Engineer: The binder covers a mostly helical surface on an EthD domain-containing protein from Fusarium solani, along with the adjoining loops and a little strand. It is a minibinder of 68 residues.

The target sequence is MTYTVVMLVYRNPQMTPDQFKDHYENKHIPLMKDLLGASFPLSHSRRYILRSDADGKHAATIVAGTQADFEFDCVSELKFESEADFQSMSALLSSAENSATVGEDCMAFMDPGKTKMVVLGEVNITSS

The starting binder is DAEEILEEALEIIRKAMKDGEDPFEMFFAILKFLYKNVKNKKVFRKLMKEAGEAVEYYEEEEEEEEED

Predicted complex (target, then binder):
Amino acid sequence: MTYTVVMLVYRNPQMTPDQFKDHYENKHIPLMKDLLGASFPLSHSRRYILRSDADGKHAATIVAGTQADFEFDCVSELKFESEADFQSMSALLSSAENSATVGEDCMAFMDPGKTKMVVLGEVNITSS
Amino acid sequence: DAEEILEEALEIIRKAMKDGEDPFEMFFAILKFLYKNVKNKKVFRKLMKEAGEAVEYYEEEEEEEEED
Repeated sequence: MTYTVVMLVYRNPQMTPDQFKDHYENKHIPLMKDLLGASFPLSHSRRYILRSDADGKHAATIVAGTQADFEFDCVSELKFESEADFQSMSALLSSAENSATVGEDCMAFMDPGKTKMVVLGEVNITSS
Repeated sequence: DAEEILEEALEIIRKAMKDGEDPFEMFFAILKFLYKNVKNKKVFRKLMKEAGEAVEYYEEEEEEEEED
């Protein structure tokens, strides 16, 4: 039984959505792969909110809800073989060896004060 | 004051370790706390490293107690 964590990642307010995505994809993920090695998740998906470049407000394309409901910029899913594997990754990121590097990188592109994480329950997929 | 901020961060770690909380929860709590309270990148990096060192010391101490 896999262990799945979802993150609602908010961008650093000093960044545009494109800068946030660029750092996440081209700096953060490579760094995590390098630091974690075998402790890297089975998968790490990033699903970015579609935002307009018009008027500098970076508004989300709302289907239902409000702009306030979608202030996060990325829905990230991390999948692990087990809770123990999640805990192993967590311990490695918070270690004396890695914590400063990881913290500095996170601060550069995300807003840790707003970013949220939750463990998902059973995942079911229906396809056509 | 950086020293006061560090002491508060260490207290967060000590309480979490005593309560058996998940290392990631501790790491993210410290990250959120320092992000809010520290603007200087060099100071932030130093405090994050010291927090990681504290987590390791508490984890080692806990393992030794369990072996006894």

How do they meet?

Analyst: The binder's second helix lays Phe24, Phe27, Phe28 and Leu31 across the target between Phe86 and Met117. Its third helix follows the target from Ser95 to Met107. All structures and outcomes here are computed predictions, and none has been confirmed by experiment.

Engineer: Every change is in the binder and is judged against the running best. What happens with proline 23 to threonine and lysine 32 to glutamate?

Analyst: Predicted binding is essentially unchanged, so the starting design remains the running best. Thr23 rests on the target's Ser90, whereas proline only grazed Ser94. Glu32 lies against the target's Pro112 and Gly113 just as lysine did, suggesting that charge matters little there.

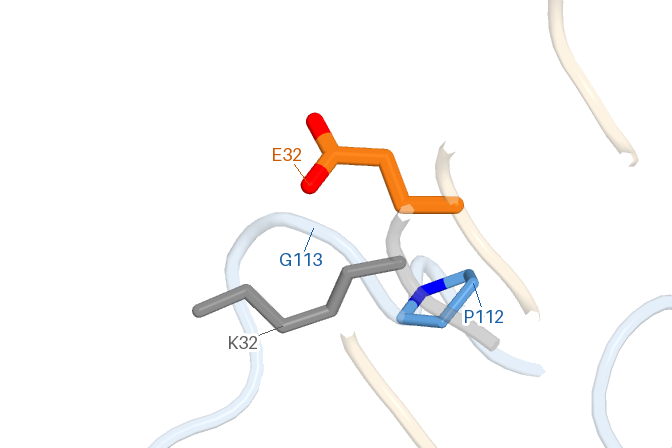
Lysine 32 to glutamate beside Pro112 and Gly113, with the old side chain gray, the new one orange and target residues blue. In every panel, a dashed line is a polar contact in that particular model; only those that persist from model to model count as bonds in the text.

Engineer: What about lysine 49 to phenylalanine with glycine 52 to phenylalanine?

Analyst: The pair ranks worse and is dropped. Both original residues skim the target around Ala96 and Ser99, and the variant cannot be placed reliably. There may be too little room for the rings, particularly where glycine had no side chain.

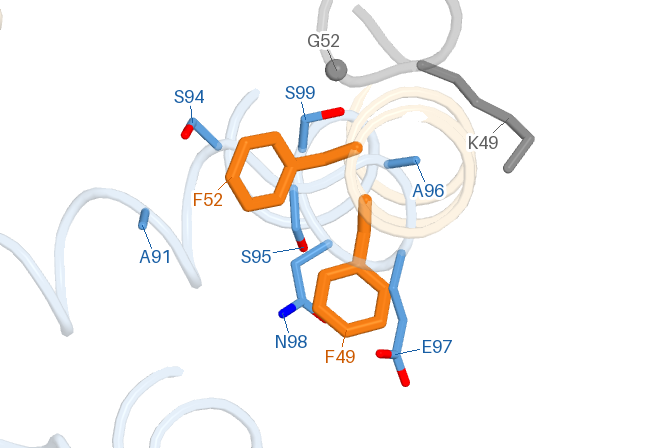
Lysine 49 and glycine 52 to phenylalanine near target Ser94 to Ser99, with the variant laid onto the earlier design's pose.

Engineer: And phenylalanine 24 to leucine with valine 55 to isoleucine?

Analyst: These are expected to help, and both carry forward. Leu24 keeps the ring's contacts with the target's Phe86, Ser90 and Met117, while the longer Ile55 settles against Ser94, which valine hardly reached. The binder's Phe28 also shifts from target Thr115 to Met117. A closer hydrophobic fit is plausible, but neither change can be credited alone.

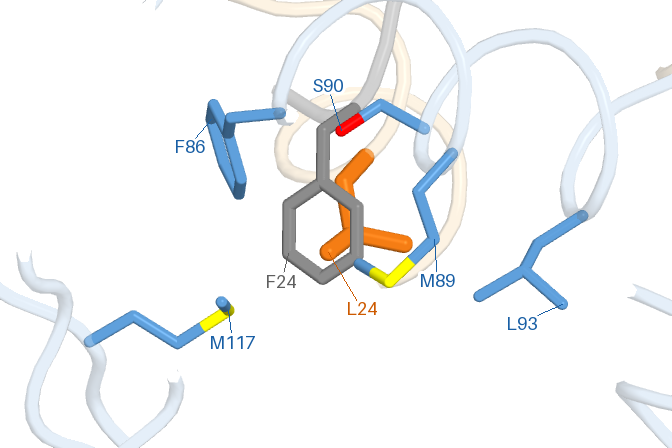
Phenylalanine 24 to leucine among target Phe86, Ser90, Leu93 and Met117.

Engineer: How does phenylalanine 44 to leucine fare?

Analyst: Predicted binding is reduced, so phenylalanine stays. On the third helix, its ring spans the target's Gly103, Glu104 and Met107, while leucine reaches only Met107. Glycine leaves an open patch on a helix, which a broad ring probably covers better.

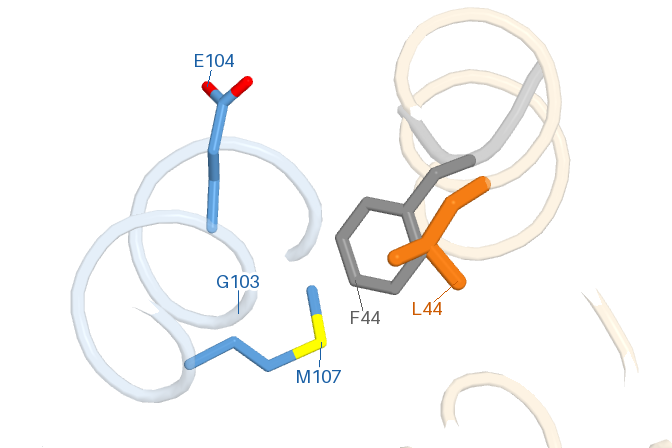
Phenylalanine 44 to leucine opposite target Gly103, Glu104 and Met107.

Engineer: What of tyrosine 35 to lysine with phenylalanine 44 to tyrosine?

Analyst: This ranks better and becomes the running best. Lys35 leans on the target's Met107, as tyrosine did. Tyr44 retains an aromatic ring and adds hydrogen bonds to the target backbone at Ala100 and Glu104. Either change could be responsible.

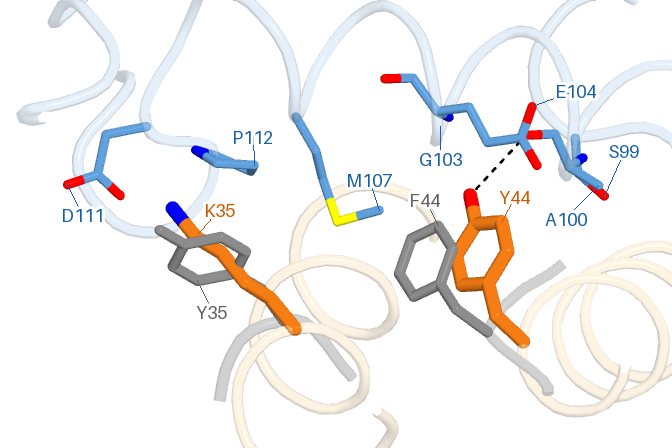
Phenylalanine 44 to tyrosine and tyrosine 35 to lysine near target Ala100, Glu104, Met107 and Asp111.

Engineer: What does proline 23 to leucine do?

Analyst: It improves predicted binding and is kept. Near the start of the second helix, proline touched the target's Ser90, and leucine extends to Ala91 as well, so its reach probably helps. The binder's Asp22 also moves its hydrogen bond from target Ser90 to Gln87, and Phe28 gains target Met7.

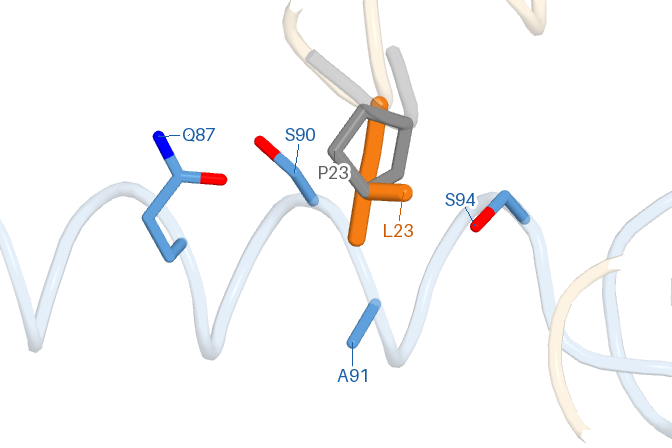
Proline 23 to leucine beside target Ser90 and Ala91.

Engineer: Suppose we take phenylalanine 28 to histidine and glutamate 56 to histidine?

Analyst: That ranks far worse and is discarded. Phe28 sat among the target's Met7, Met110, Pro112 and Met117, and Glu56 hydrogen-bonded to the backbone of Ala96. The variant has no dependable predicted arrangement. Polar histidine seems ill suited to that greasy pocket, though losing the glutamate may matter too.

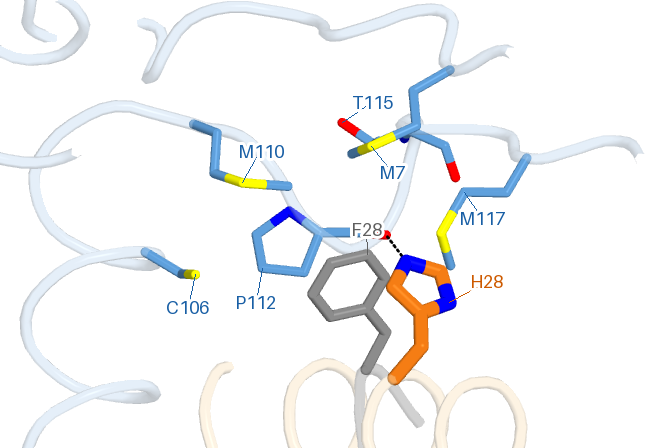
Phenylalanine 28 to histidine among target Met7, Met110, Pro112 and Met117.

Engineer: How about glutamate 25 to arginine, leucine 31 to valine and glutamate 53 to phenylalanine?

Analyst: Together they are expected to hurt badly, and none is kept. The shorter Val31 holds the target's Gly103 and Met107 but loses Pro112. Arg25 only brushes the target, and Phe53 meets Ala96 as glutamate did. The binder's Leu24 also loses target Phe86 and Ser90. Shortening a central side chain may loosen the fit, but the trial does not isolate it.

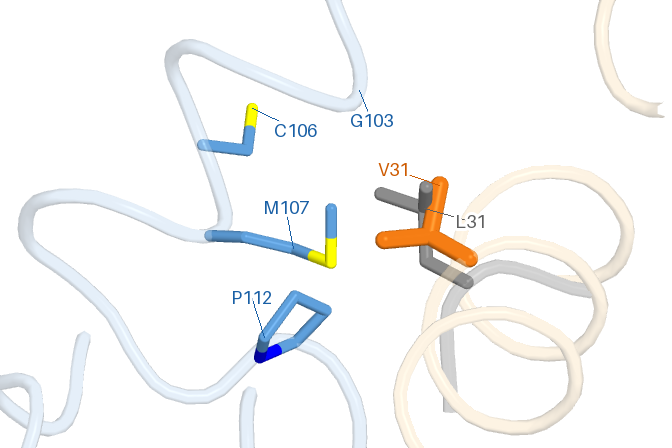
Leucine 31 to valine near target Gly103, Met107 and Pro112.

Engineer: And methionine 26 to valine, phenylalanine 33 to histidine and tyrosine 44 to phenylalanine?

Analyst: Predicted binding is improved, and all three enter the running best. Positions 26 and 33 make no lasting contact with the target, before or after. Phe44 gives up the backbone hydrogen bonds but still covers target Gly103, Glu104 and Met107, so the hydroxyl appears dispensable. The binder's Lys35 gains a salt bridge to target Asp111, though the contacts do not settle the cause.

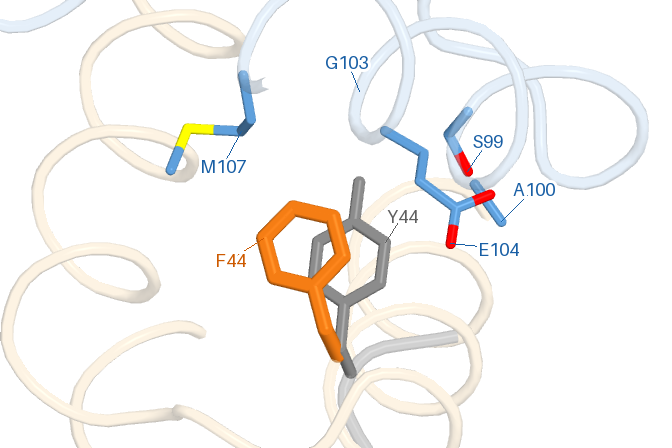
Tyrosine 44 to phenylalanine near target Ala100, Gly103, Glu104 and Met107.

Engineer: What about lysine 32 to alanine?

Analyst: The ranking hardly moves, and lysine stays. It rested against the target's Gly113, while alanine only grazes that residue and Pro112. This second-helix contact seems to contribute little.

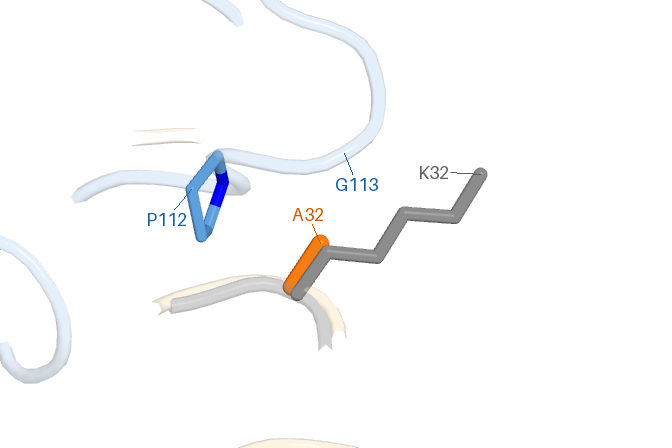
Lysine 32 to alanine beside target Pro112 and Gly113.

Engineer: What comes of glutamate 21 to lysine, phenylalanine 28 to methionine and lysine 49 to histidine?

Analyst: Predicted binding is about the same, so they are set aside. Loop position 21 stays clear of the target. Met28 keeps target Met110, Pro112 and Thr115 but loses Met7 and Met117, while His49 adds a hydrogen bond to the backbone of Ala96. Methionine's nonpolar character may make it a passable substitute here.

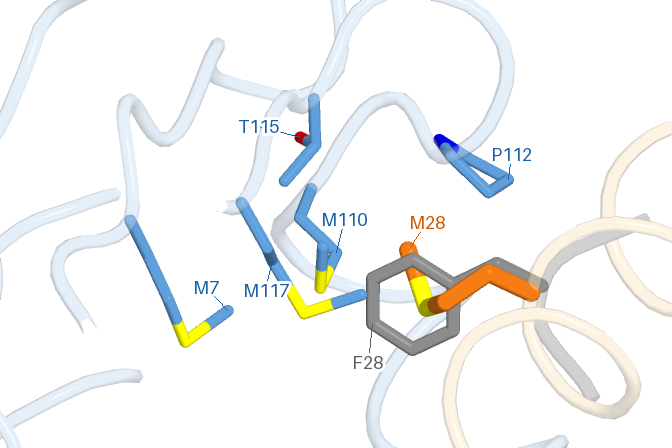
Phenylalanine 28 to methionine among target Met7, Met110, Pro112, Thr115 and Met117.

Engineer: And leucine 23 to lysine?

Analyst: It ranks about level, so leucine remains. Lysine lies over the target's Ser90 and Ala91 too. Its long carbon stem probably does leucine's job, suggesting that reach matters more here than a nonpolar tip.

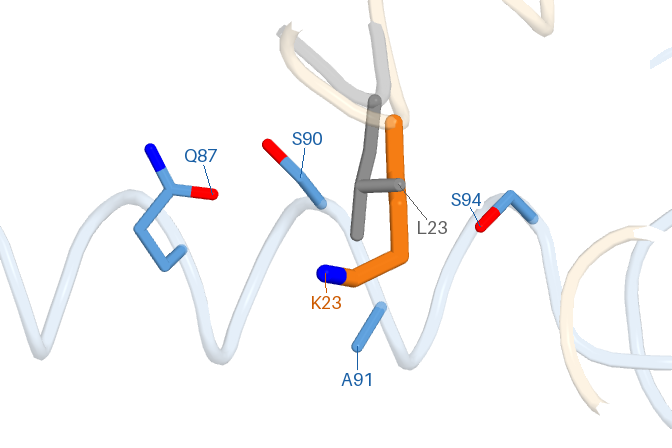
Leucine 23 to lysine beside target Ser90 and Ala91.

Engineer: How do leucine 23 to asparagine, leucine 31 to asparagine and lysine 41 to methionine do?

Analyst: Predicted binding is sharply reduced, and the set is dropped. Asn23 loses the target's Ala91 and hydrogen-bonds to Ser94. Asn31 loses Met107 and hydrogen-bonds to the backbone of Gly103. Met41 keeps target Glu104 and adds Met107, while the binder's Lys35 loses its salt bridge. The new hydrogen bonds may not repay the lost nonpolar contact, though the blame cannot be divided.

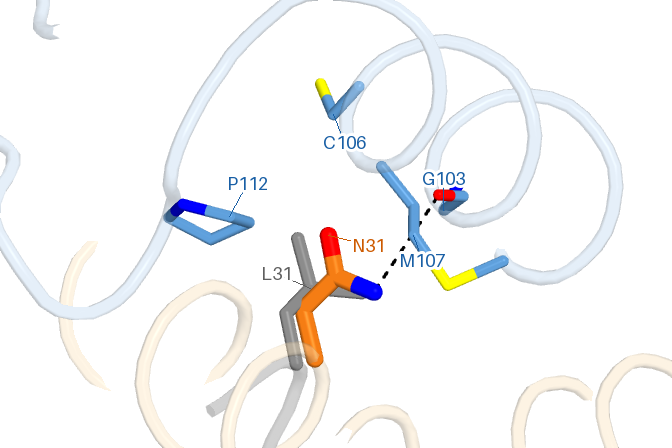
Leucine 31 to asparagine near target Gly103, Met107 and Pro112.

Engineer: What about lysine 41 to asparagine, phenylalanine 44 to lysine and glutamate 56 to asparagine?

Analyst: This ranks much worse and goes no further. Asn41 lets go of the target's Glu104. Lys44 retains only Met107, as leucine did there, and Asn56 keeps Ser95 but loses Ala96 and its backbone hydrogen bond. The third helix sheds contacts at both ends of its footprint, which could explain the large drop.

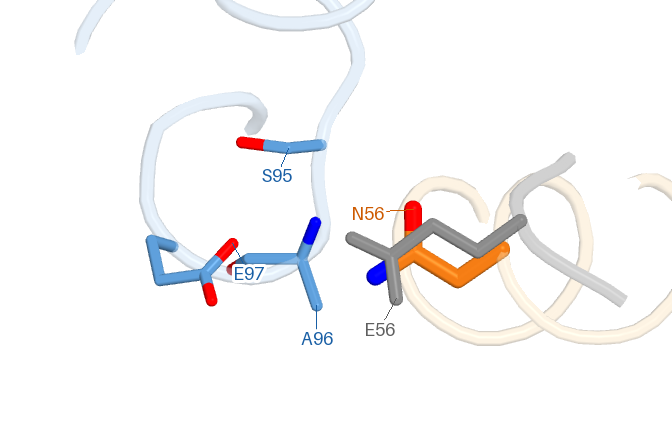
Glutamate 56 to asparagine beside target Ser95, Ala96 and Glu97.

Engineer: And leucine 10 to glutamate with phenylalanine 28 to methionine?

Analyst: The pair is expected to hurt and is not adopted. Met28 again loses the target's Met7 and Met117. Position 10, on the first helix, has no stable target contact either way. Since methionine was tolerated in another combination, glutamate may be unsettling the binder's own fold, but that is an inference.

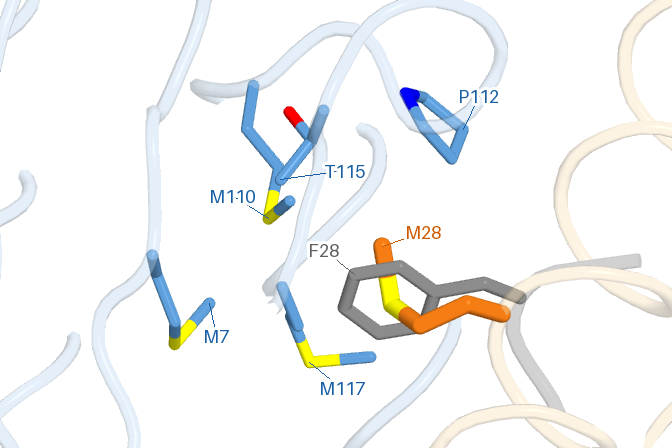
Phenylalanine 28 to methionine near target Met7, Met110, Pro112 and Met117.

Engineer: What happens with aspartate 22 to threonine and lysine 32 to alanine?

Analyst: They rank worse, leaving the running best in place. In the loop before the second helix, Thr22 touches the target's Phe86 but lacks aspartate's hydrogen bond to Gln87. Ala32 again just skims the target. Alanine alone made little difference, so losing the aspartate is the likelier cause.

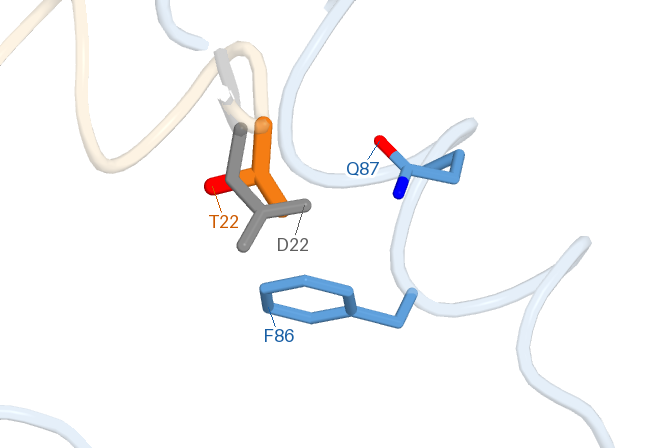
Aspartate 22 to threonine beside target Phe86 and Gln87.

Engineer: How about aspartate 1 to serine and lysine 46 to glutamate?

Analyst: Predicted binding is effectively unchanged, and neither is kept. Neither the chain's first residue nor this third-helix position engages the target, before or after. The binder's Arg45 gains a hydrogen bond to target Thr101 without evident benefit.

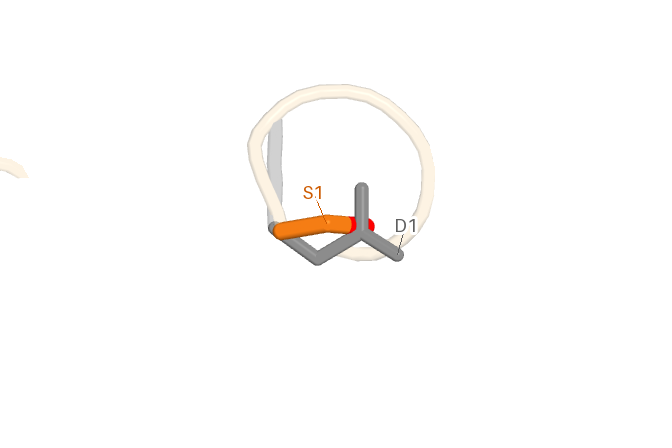
Aspartate 1 to serine, with no target residue close enough to be drawn.

Engineer: And lysine 49 to histidine by itself?

Analyst: It ranks about the same, so lysine stays. Histidine rests on the target's Ala96 and hydrogen-bonds to its backbone, where lysine made only glancing contact. Such a bond may merely replace one made with water.

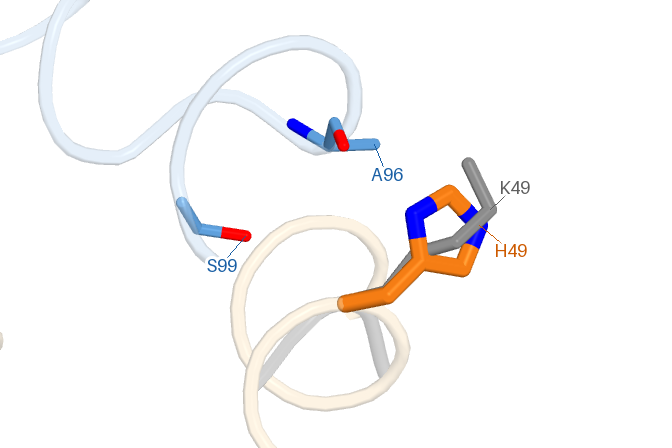
Lysine 49 to histidine near target Ala96 and Ser99.

Engineer: Which design is best overall?

Analyst: The one carrying Leu23, Leu24, Val26, His33, Lys35 and Ile55, with position 44 back at phenylalanine. It ranks far better than the start, and its interface is predicted with confidence.

Its sequence is DAEEILEEALEIIRKAMKDGEDLLEVFFAILKHLKKNVKNKKVFRKLMKEAGEAIEYYEEEEEEEEED

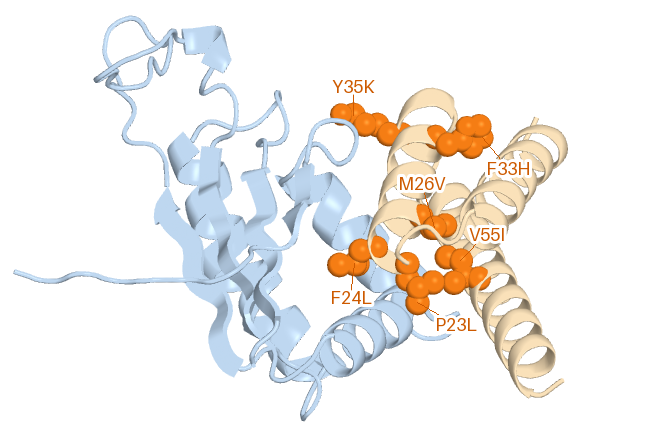
The whole final complex, with the target pale blue, the binder pale orange and side chains that differ from the start as orange spheres.

Engineer: So what does this target want from a binder?

Analyst: The predictions favor a nonpolar face on the second helix. Binder Leu24 meets target Phe86 and Met117, Phe28 fills the methionine-rich pocket, and Leu31 spans Gly103, Met107 and Pro112. Position 23 does best with a side chain long enough to cover target Ser90 and Ala91, and position 44 with an aromatic ring over Gly103, Glu104 and Met107. Binder Phe27 and Met48 also sit in the interface, around target Ser99, but are never varied.

Around that core, the favored design has polar links from binder Asp22 to target Gln87, Lys35 to Asp111, Arg45 to Glu104 and Glu56 to the backbone of Ala96, although none is tested alone.

The predictions argue against leucine at 44. Less directly, from combined changes, they argue against polar residues at 28, small or polar ones at 31, replacing Asp22 or Glu56, and paired phenylalanines at 49 and 52. An extra hydrogen bond is not by itself expected to improve binding.